Scientist: The target is a PepSY domain-containing protein from Planctomycetota: MRAMMTALLLSLSALALTGCGGKKEQKTTMELKDVPPEIMKVAKEKLPGVTFDAAYKEPNGDYELRGKDKTGKIREIDIKPDGTVGEIE

The starting binder is a nanobody: QVQLVESGGGLVQAGGSLRLSCGASGTISGFYSVGWYRQASGKQRELVASIYSDGRLNYADSVKGRFTISRDNAKNTVYLQMNSLKPEDTAVYYCKAKYLSPLFLIDYWGQGTQVTVSS

The two are predicted to dock like this:
Amino acid sequence: MRAMMTALLLSLSALALTGCGGKKEQKTTMELKDVPPEIMKVAKEKLPGVTFDAAYKEPNGDYELRGKDKTGKIREIDIKPDGTVGEIE
Amino acid sequence: QVQLVESGGGLVQAGGSLRLSCGASGTISGFYSVGWYRQASGKQRELVASIYSDGRLNYADSVKGRFTISRDNAKNTVYLQMNSLKPEDTAVYYCKAKYLSPLFLIDYWGQGTQVTVSS
Repeated sequence: MRAMMTALLLSLSALALTGCGGKKEQKTTMELKDVPPEIMKVAKEKLPGVTFDAAYKEPNGDYELRGKDKTGKIREIDIKPDGTVGEIE
Repeated sequence: QVQLVESGGGLVQAGGSLRLSCGASGTISGFYSVGWYRQASGKQRELVASIYSDGRLNYADSVKGRFTISRDNAKNTVYLQMNSLKPEDTAVYYCKAKYLSPLFLIDYWGQGTQVTVSS
């Protein structure tokens, strides 16, 4: 009876302790000309009017593209190699 | 190594306010940007607000006019003032800092702080 509650409390405590370290994601700079044309097409369709000026390759193979819209607002989009859109910022 | 620690989350009634803080540890200078992201249960994480090193601000449409991001460089801390809170703002709020170098971009994430807005 108490063993199940103790195990639950320990697992919550262990989860909290393992979560204290923060997370780091390193992305490699790539030239815009090296972004696959099909990925760039998706980016332009999802963010019309954005002039892209930077690209990055994520460790999981995803692409991140960054640029500015007509008002100067910075926009970013994550796209998987198969063209599926992740986060848009 | 950089660690981000969020604080200021909690339970608040609709219409109320909270201020989130994101404190950085370690020896990082020249963050390209610091921002707040949120993830509601079962949903994709979304940008809430970000502040860039040149002072530019970016807000999600859903929070414009209600939330304000600010930076205190002396305290190495970024704040999110959340006013006029709605139940739809309920989520885990994450701080993210971007560090930029010529060869790579590094995202640092905090562990998140729960914000719960009751009706």

Where do they meet?

Colleague: Numbering sequentially along each chain, without an antibody scheme, the binder's CDR3 pairs backbone to backbone with the target strand from Lys23 to Thr29. The CDRs and framework also meet target Tyr56 and Ile74, among basic Arg66, Lys68 and Lys73 and acidic Glu64, Glu76 and Glu89. All structures and binding outcomes here are computed, and none is measured. Each mutant is compared with the template, the best design so far.

Scientist: Would I106R tighten or loosen the grip on the target?

Colleague: Loosen it, the prediction says. In CDR3, Ile106 rests against target Lys24 and Gln26. Arginine would bring a positive charge beside that lysine, which may be unfavorable, but the mutant cannot be placed reliably enough to tell.

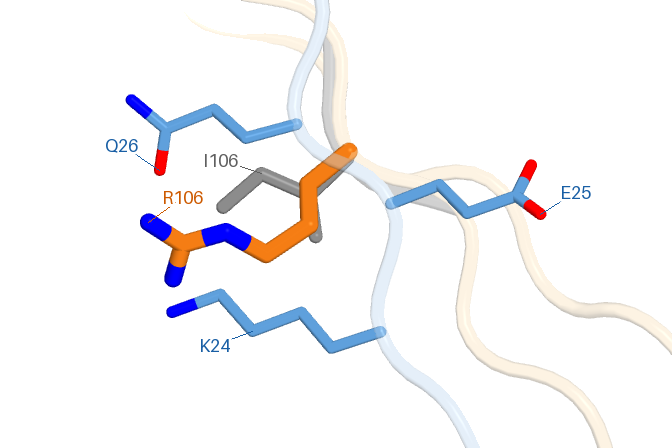
I106R laid onto the earlier design's pose, with the old side chain gray, the new one orange, and target Lys24, Glu25 and Gln26 blue. Only one of the repeated predictions is pictured each time, with dashes for its possible hydrogen bonds; only those that persist from model to model count as bonds in the text.

Scientist: Explain what Y52R does to binding.

Colleague: It is predicted to impair binding. Tyr52 in CDR2 lies against target Ile74, and a flexible, charged arginine is plausibly a poorer partner for that hydrophobic side chain. The mutant's own contacts are uncertain.

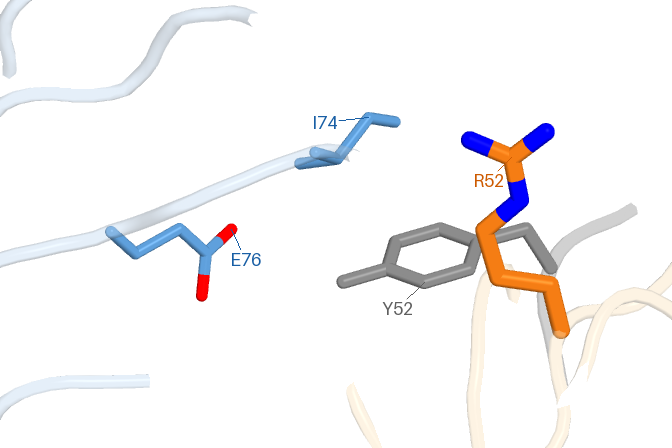
Y52R, with target Ile74 and Glu76.

Scientist: Does K98N do anything to binding at all?

Colleague: Yes, it greatly weakens predicted binding. Lys98 in CDR3 forms salt bridges with target Glu64 and Glu76, despite sitting near target Lys27. There is no dependable pose for the mutant, but a short, neutral asparagine cannot supply those bridges, which probably explains the loss.

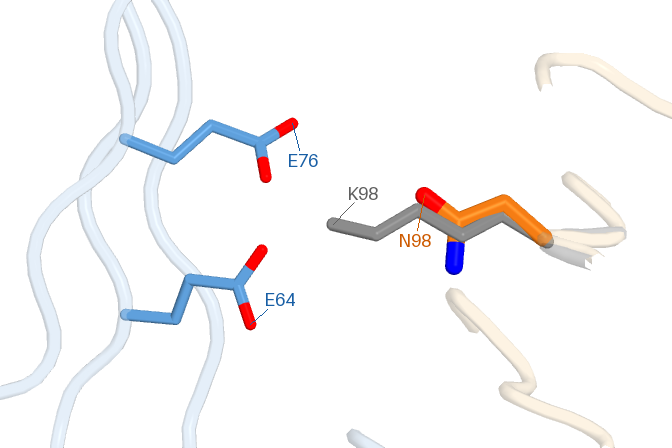
K98N laid onto the earlier design's pose, with target Glu64 and Glu76.

Scientist: Would R56S make the binder better?

Colleague: Probably, yes: predicted binding improves, and this mutant becomes the template. Arg56 in CDR2 sits near target Lys68, positive beside positive. The small, neutral serine only grazes target Ile74, so the gain may come from shedding an awkward, bulky cation.

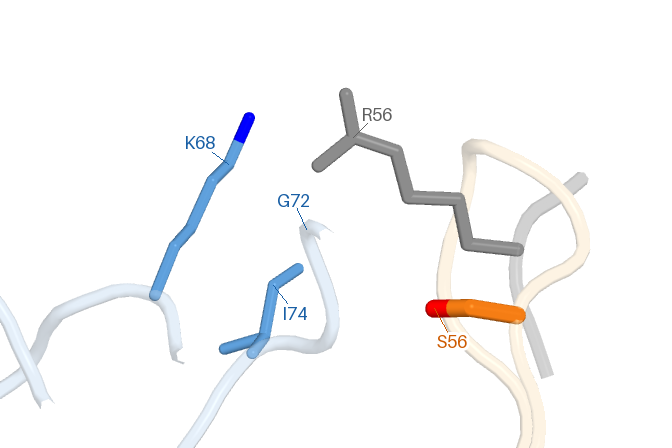
R56S, with target Lys68, Gly72 and Ile74.

Scientist: Would Y52N tighten or loosen the grip?

Colleague: Loosen it, as modelled. Asparagine still contacts target Ile74, as the binder's tyrosine does. However, a small polar amide presumably covers that hydrophobic side chain less well than a broad ring.

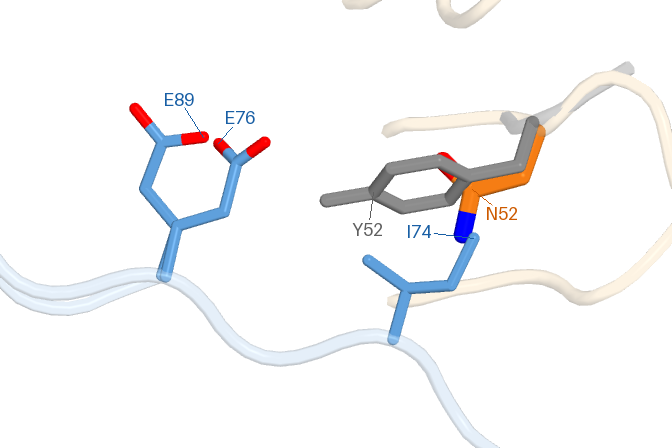
Y52N, with target Ile74, Glu76 and Glu89.

Scientist: Explain what Y32K does to binding.

Colleague: It severely impairs computed binding. Tyr32 in CDR1 lies against target Arg66 and hydrogen-bonds to it. Lysine stays in contact but loses the bond and puts a positive charge beside the arginine, so repulsion is a likely cause. Binder Lys64 also comes near target Lys73, another pairing of like charges.

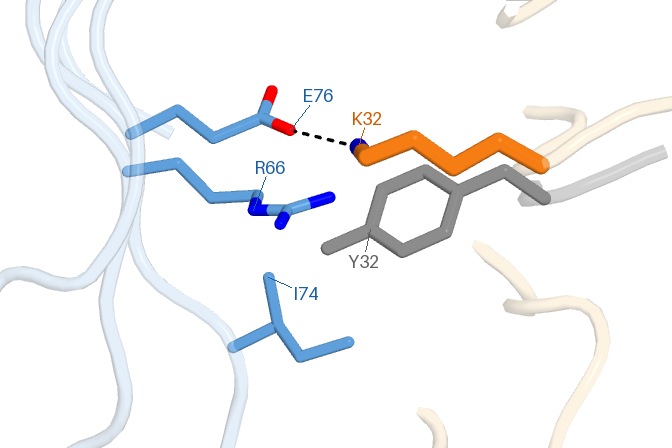
Y32K, with target Arg66, Ile74 and Glu76.

Scientist: Does L100E do anything to binding?

Colleague: Yes, it strengthens predicted binding, and it joins R56S in the template. Leu100 in CDR3 simply leans on target Tyr56. Glutamate hydrogen-bonds to that tyrosine and forms a salt bridge with target Arg66. One carboxylate thus serves two partners, which appears to be worth more here than hydrophobic contact.

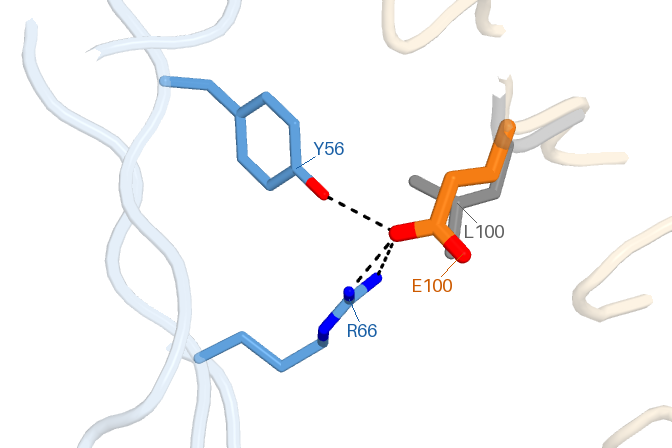
L100E, with target Tyr56 and Arg66.

Scientist: Would Y52I make the binder better?

Colleague: Probably not; it looks worse in the prediction. Isoleucine keeps the tyrosine's contact with target Ile74, so being hydrophobic seems insufficient. With arginine and asparagine also falling short, the position may need tyrosine's flat shape, its hydroxyl, or both.

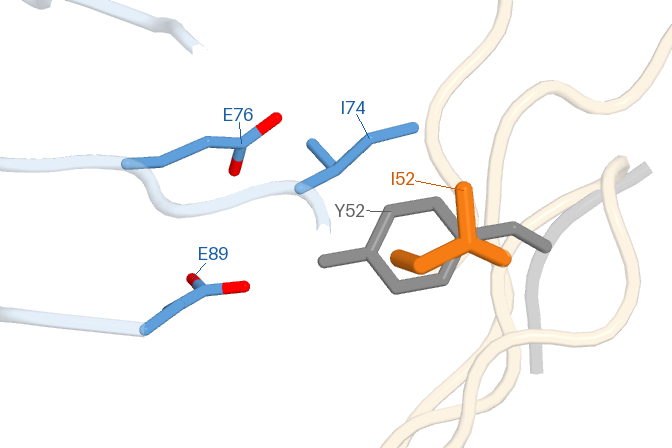
Y52I, with target Ile74, Glu76 and Glu89.

Scientist: Would D54N tighten or loosen the grip?

Colleague: Neither, likely: predicted binding is about the same, so the template stays. Asp54 in CDR2 has no consistent target contact, and asparagine only brushes target Lys68, Gly72 and Ile74. Elsewhere, the backbone of binder Phe104 gains a hydrogen bond to target Thr29, without evident benefit.

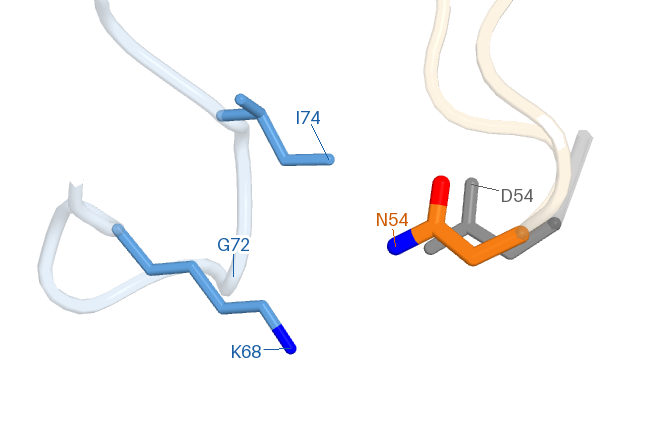
D54N, with target Lys68, Gly72 and Ile74.

Scientist: Explain what D107H does to binding.

Colleague: It impairs modelled binding. Asp107 in CDR3 forms a salt bridge with target Lys27, although it lies near target Glu25 and Glu64. Histidine keeps the backbone bond to Glu25 but merely rests against Lys27. Binder Lys98 also changes partners, leaving target Lys27 and Glu64 and bridging to target Glu89. The aspartate seems to support a network of charges whose value outweighs the nearby repulsion.

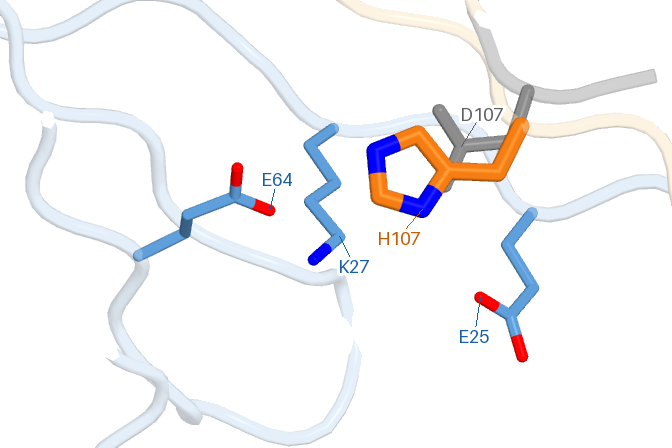
D107H, with target Glu25, Lys27 and Glu64.

Scientist: Does Y32L/D54N do anything to binding?

Colleague: Yes, it is predicted to strengthen it, and both replacements enter the template. Binder Leu32 keeps the packing against target Arg66 without tyrosine's hydrogen bond, while binder Asn54 again only skims the target. Nearby, binder Tyr52 gains packing and a hydrogen bond with target Glu76, and binder Ser56 bonds to the backbone of target Ile74. Since D54N alone looks neutral, Y32L probably matters, perhaps by letting CDR2 settle closer, though it may need its partner.

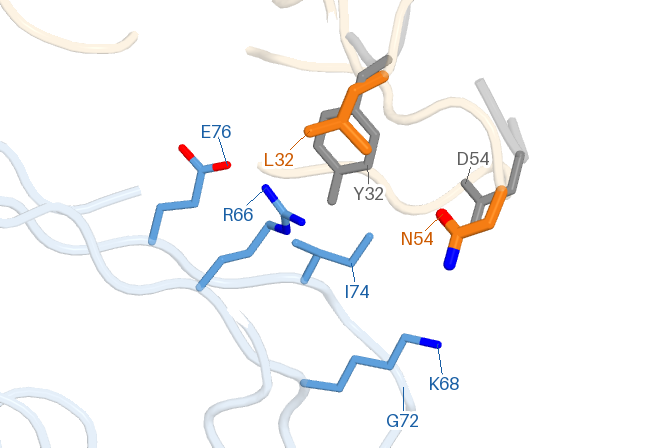
Y32L/D54N, with target Arg66, Lys68, Gly72, Ile74 and Glu76.

Scientist: Would Y52T/F104Y make the binder better?

Colleague: Probably not; the prediction is far worse. Binder Tyr52 now hydrogen-bonds to target Glu76 and Glu89, whereas threonine retains only the contact with target Ile74. Binder Ser56 and Asn58 also lose their bonds to that residue's backbone. In CDR3, Tyr104 still lies against target Gln26 but loses the backbone bond to target Thr29. The CDR2 losses look more serious, though this pair alone cannot separate the replacements.

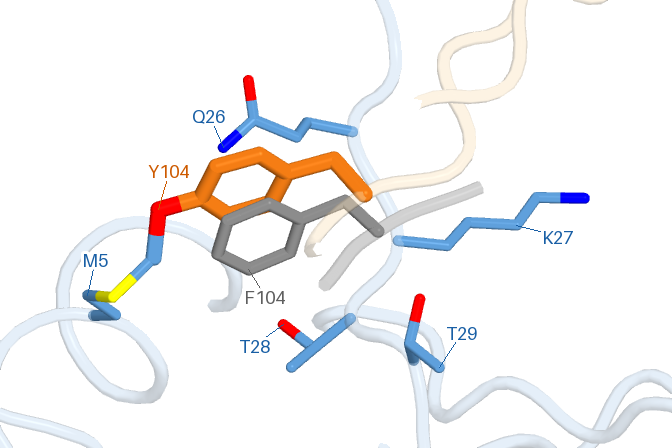
The F104Y replacement, with target Gln26, Lys27, Thr28 and Thr29.

Scientist: Would L32K/F104W tighten or loosen the grip?

Colleague: It is expected to loosen it. Binder Lys32 trades leucine's packing on target Arg66 for a like charge beside it, while binder Trp104 preserves the contacts with target Gln26 and Thr29. Binder Asn58 switches its hydrogen bond from the backbone of target Ile74 to that of Glu89. Given Y32K, lysine is the likelier cause, but neither replacement is isolated here.

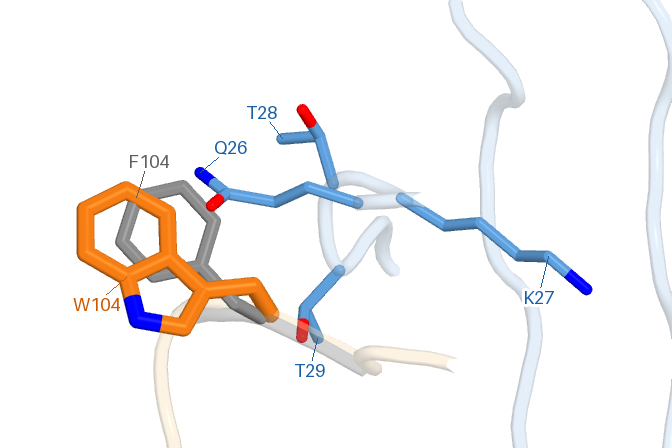
The F104W replacement, with target Gln26, Lys27, Thr28 and Thr29.

Scientist: Explain what L32T/Y52F does to binding.

Colleague: It sharply impairs predicted binding. Binder Thr32 loses leucine's steady contact with target Arg66. Binder Phe52 still lies against target Ile74 and Glu76 but, lacking the hydroxyl, cannot hydrogen-bond to Glu76 or Glu89. Binder Ser56 also stops packing against Ile74. Either replacement could be costly, and their shares are unknown.

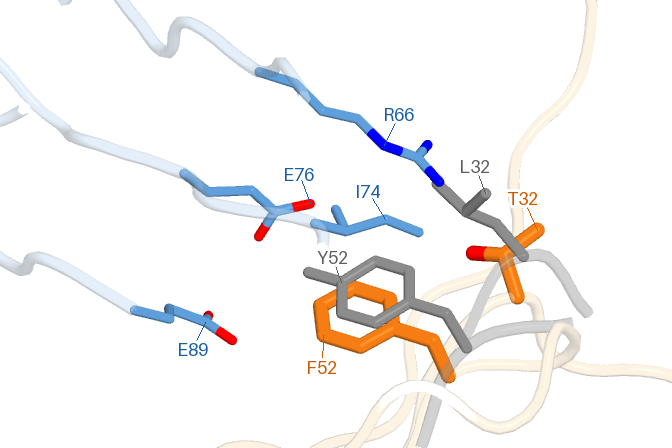
L32T/Y52F, with target Arg66, Ile74, Glu76 and Glu89.

Scientist: Does I106T do anything to binding at all?

Colleague: Not really; it is predicted to be neutral and is not carried forward. Threonine keeps isoleucine's contact with target Lys24 and exchanges packing on target Gln26 for a hydrogen bond, while binder Asn54 settles against target Ile74. Both side chains are beta-branched, a shape that suits strands, which may make this an even trade.

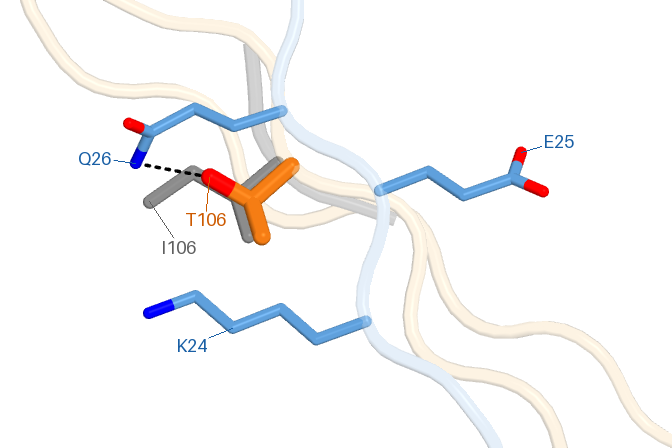
I106T, with target Lys24, Glu25 and Gln26.

Scientist: Would F104Y alone make the binder better?

Colleague: Probably not; computed binding looks unchanged, so the template keeps phenylalanine. Either ring lies against target Gln26, and the backbone bond to target Thr29 persists. Contacts around target Lys73 and Glu89 rearrange with no apparent net effect. This points to Y52T as the main liability in Y52T/F104Y.

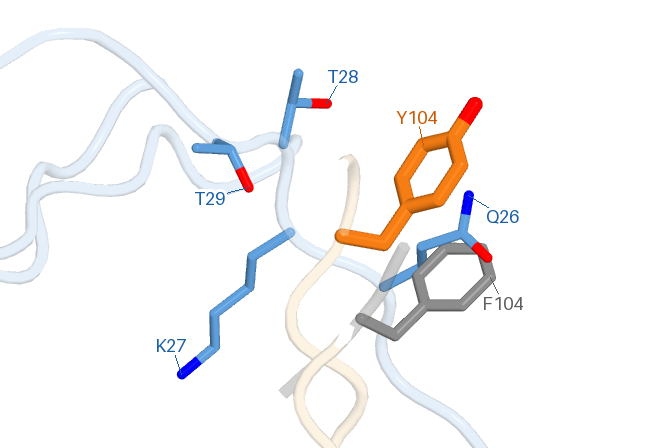
F104Y, with target Gln26, Lys27, Thr28 and Thr29.

Scientist: Would S56T tighten or loosen the grip?

Colleague: Neither, according to the prediction, and serine stays. Threonine preserves both the packing on target Ile74 and the hydrogen bond to its backbone. It adds contact with target Lys73, but binder Asn58 loses its packing there, among other shifts. A small side chain with a hydroxyl seems to serve either way.

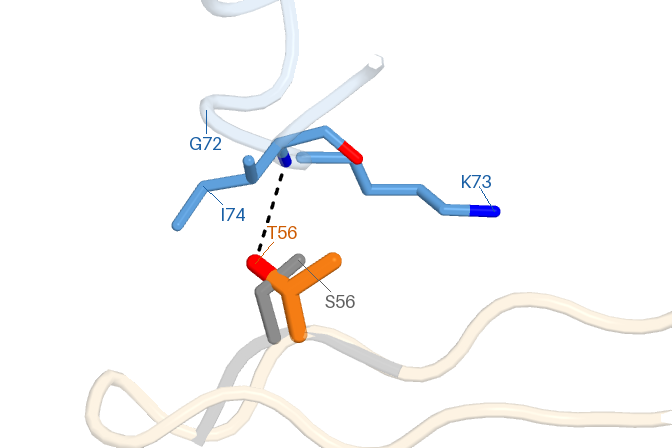
S56T, with target Gly72, Lys73 and Ile74.

Scientist: Explain what L105F does to binding.

Colleague: It greatly impairs modelled binding. Leu105 in CDR3 fits against both target Lys27 and Tyr56. Phenylalanine keeps the backbone bond to Lys27 but packs only against Tyr56. Binder Pro102 and Leu103 each lose a backbone hydrogen bond with target Thr29, and binder Ser56 loses packing on target Ile74. The larger, rigid ring may pry apart the end of the strand pairing.

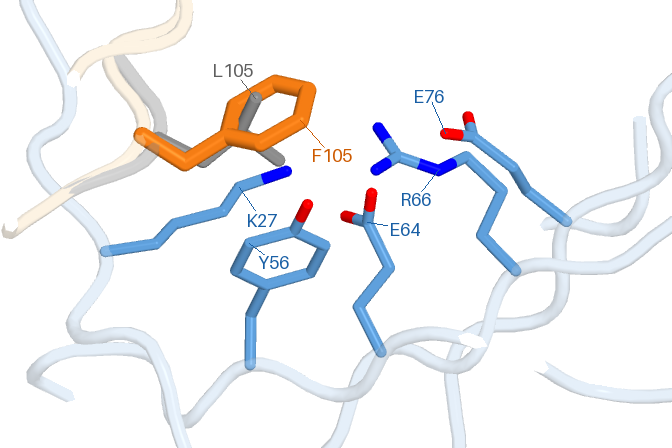
L105F, with target Lys27, Tyr56, Glu64, Arg66 and Glu76.

Scientist: Does S56R do anything to binding?

Colleague: Yes, it weakens predicted binding. Arginine gives up serine's packing and hydrogen bond at target Ile74 for similar contacts at target Gly72, and binder Tyr52 loses its packing on target Glu76. The earlier closeness to target Lys68 does not reappear, so arginine's length may matter here as much as its charge.

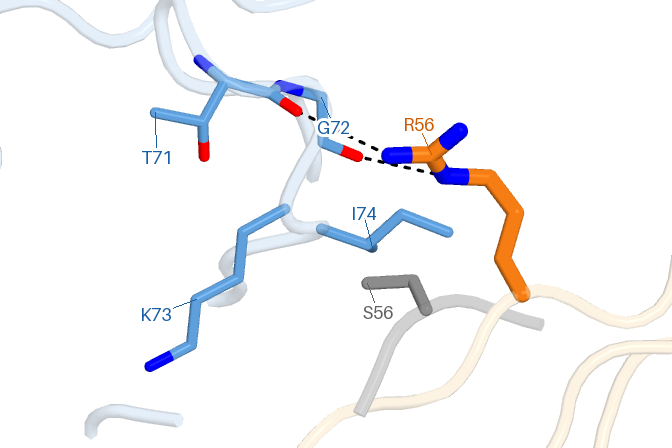
S56R, with target Thr71, Gly72, Lys73 and Ile74.

Scientist: Which design comes out best overall?

Colleague: The one carrying Y32L/D54N/R56S/L100E. It is predicted to bind far better than the starting nanobody, with moderate confidence in the modelled interface.

Its sequence is: QVQLVESGGGLVQAGGSLRLSCGASGTISGFLSVGWYRQASGKQRELVASIYSNGSLNYADSVKGRFTISRDNAKNTVYLQMNSLKPEDTAVYYCKAKYESPLFLIDYWGQGTQVTVSS

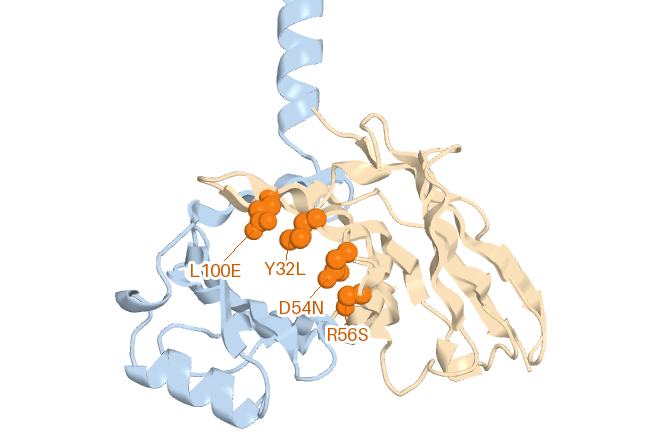
The whole final complex, with the target pale blue, the binder pale orange, and the side chains that differ from the start as orange spheres.

Scientist: So what does this target want from a binder?

Colleague: The predictions favor an intact backbone pairing between binder residues 103 to 110 and the target strand from Gly22 to Thr29, with leucine at binder position 105. Its neighbors are more forgiving: position 104 accepts phenylalanine or tyrosine, and 106 isoleucine or threonine.

They also favor charges matched locally: binder Lys98 with target Glu64 and Glu76, binder Asp107 with target Lys27, and binder Glu100 with target Arg66. Binder Tyr37 and Lys96 contact target Glu89, though no mutant tests them.

In CDR2, they favor Tyr52, whose ring covers target Ile74 while its hydroxyl reaches the target's glutamates, and a small serine or threonine at 56. In CDR1, Leu32 against target Arg66 fares best, in combination with binder Asn54.

They disfavor lysine at binder position 32, arginine at 56 or 106, phenylalanine at 105, giving up the salt bridges at 98 or 107, and every tested mutant that replaces Tyr52.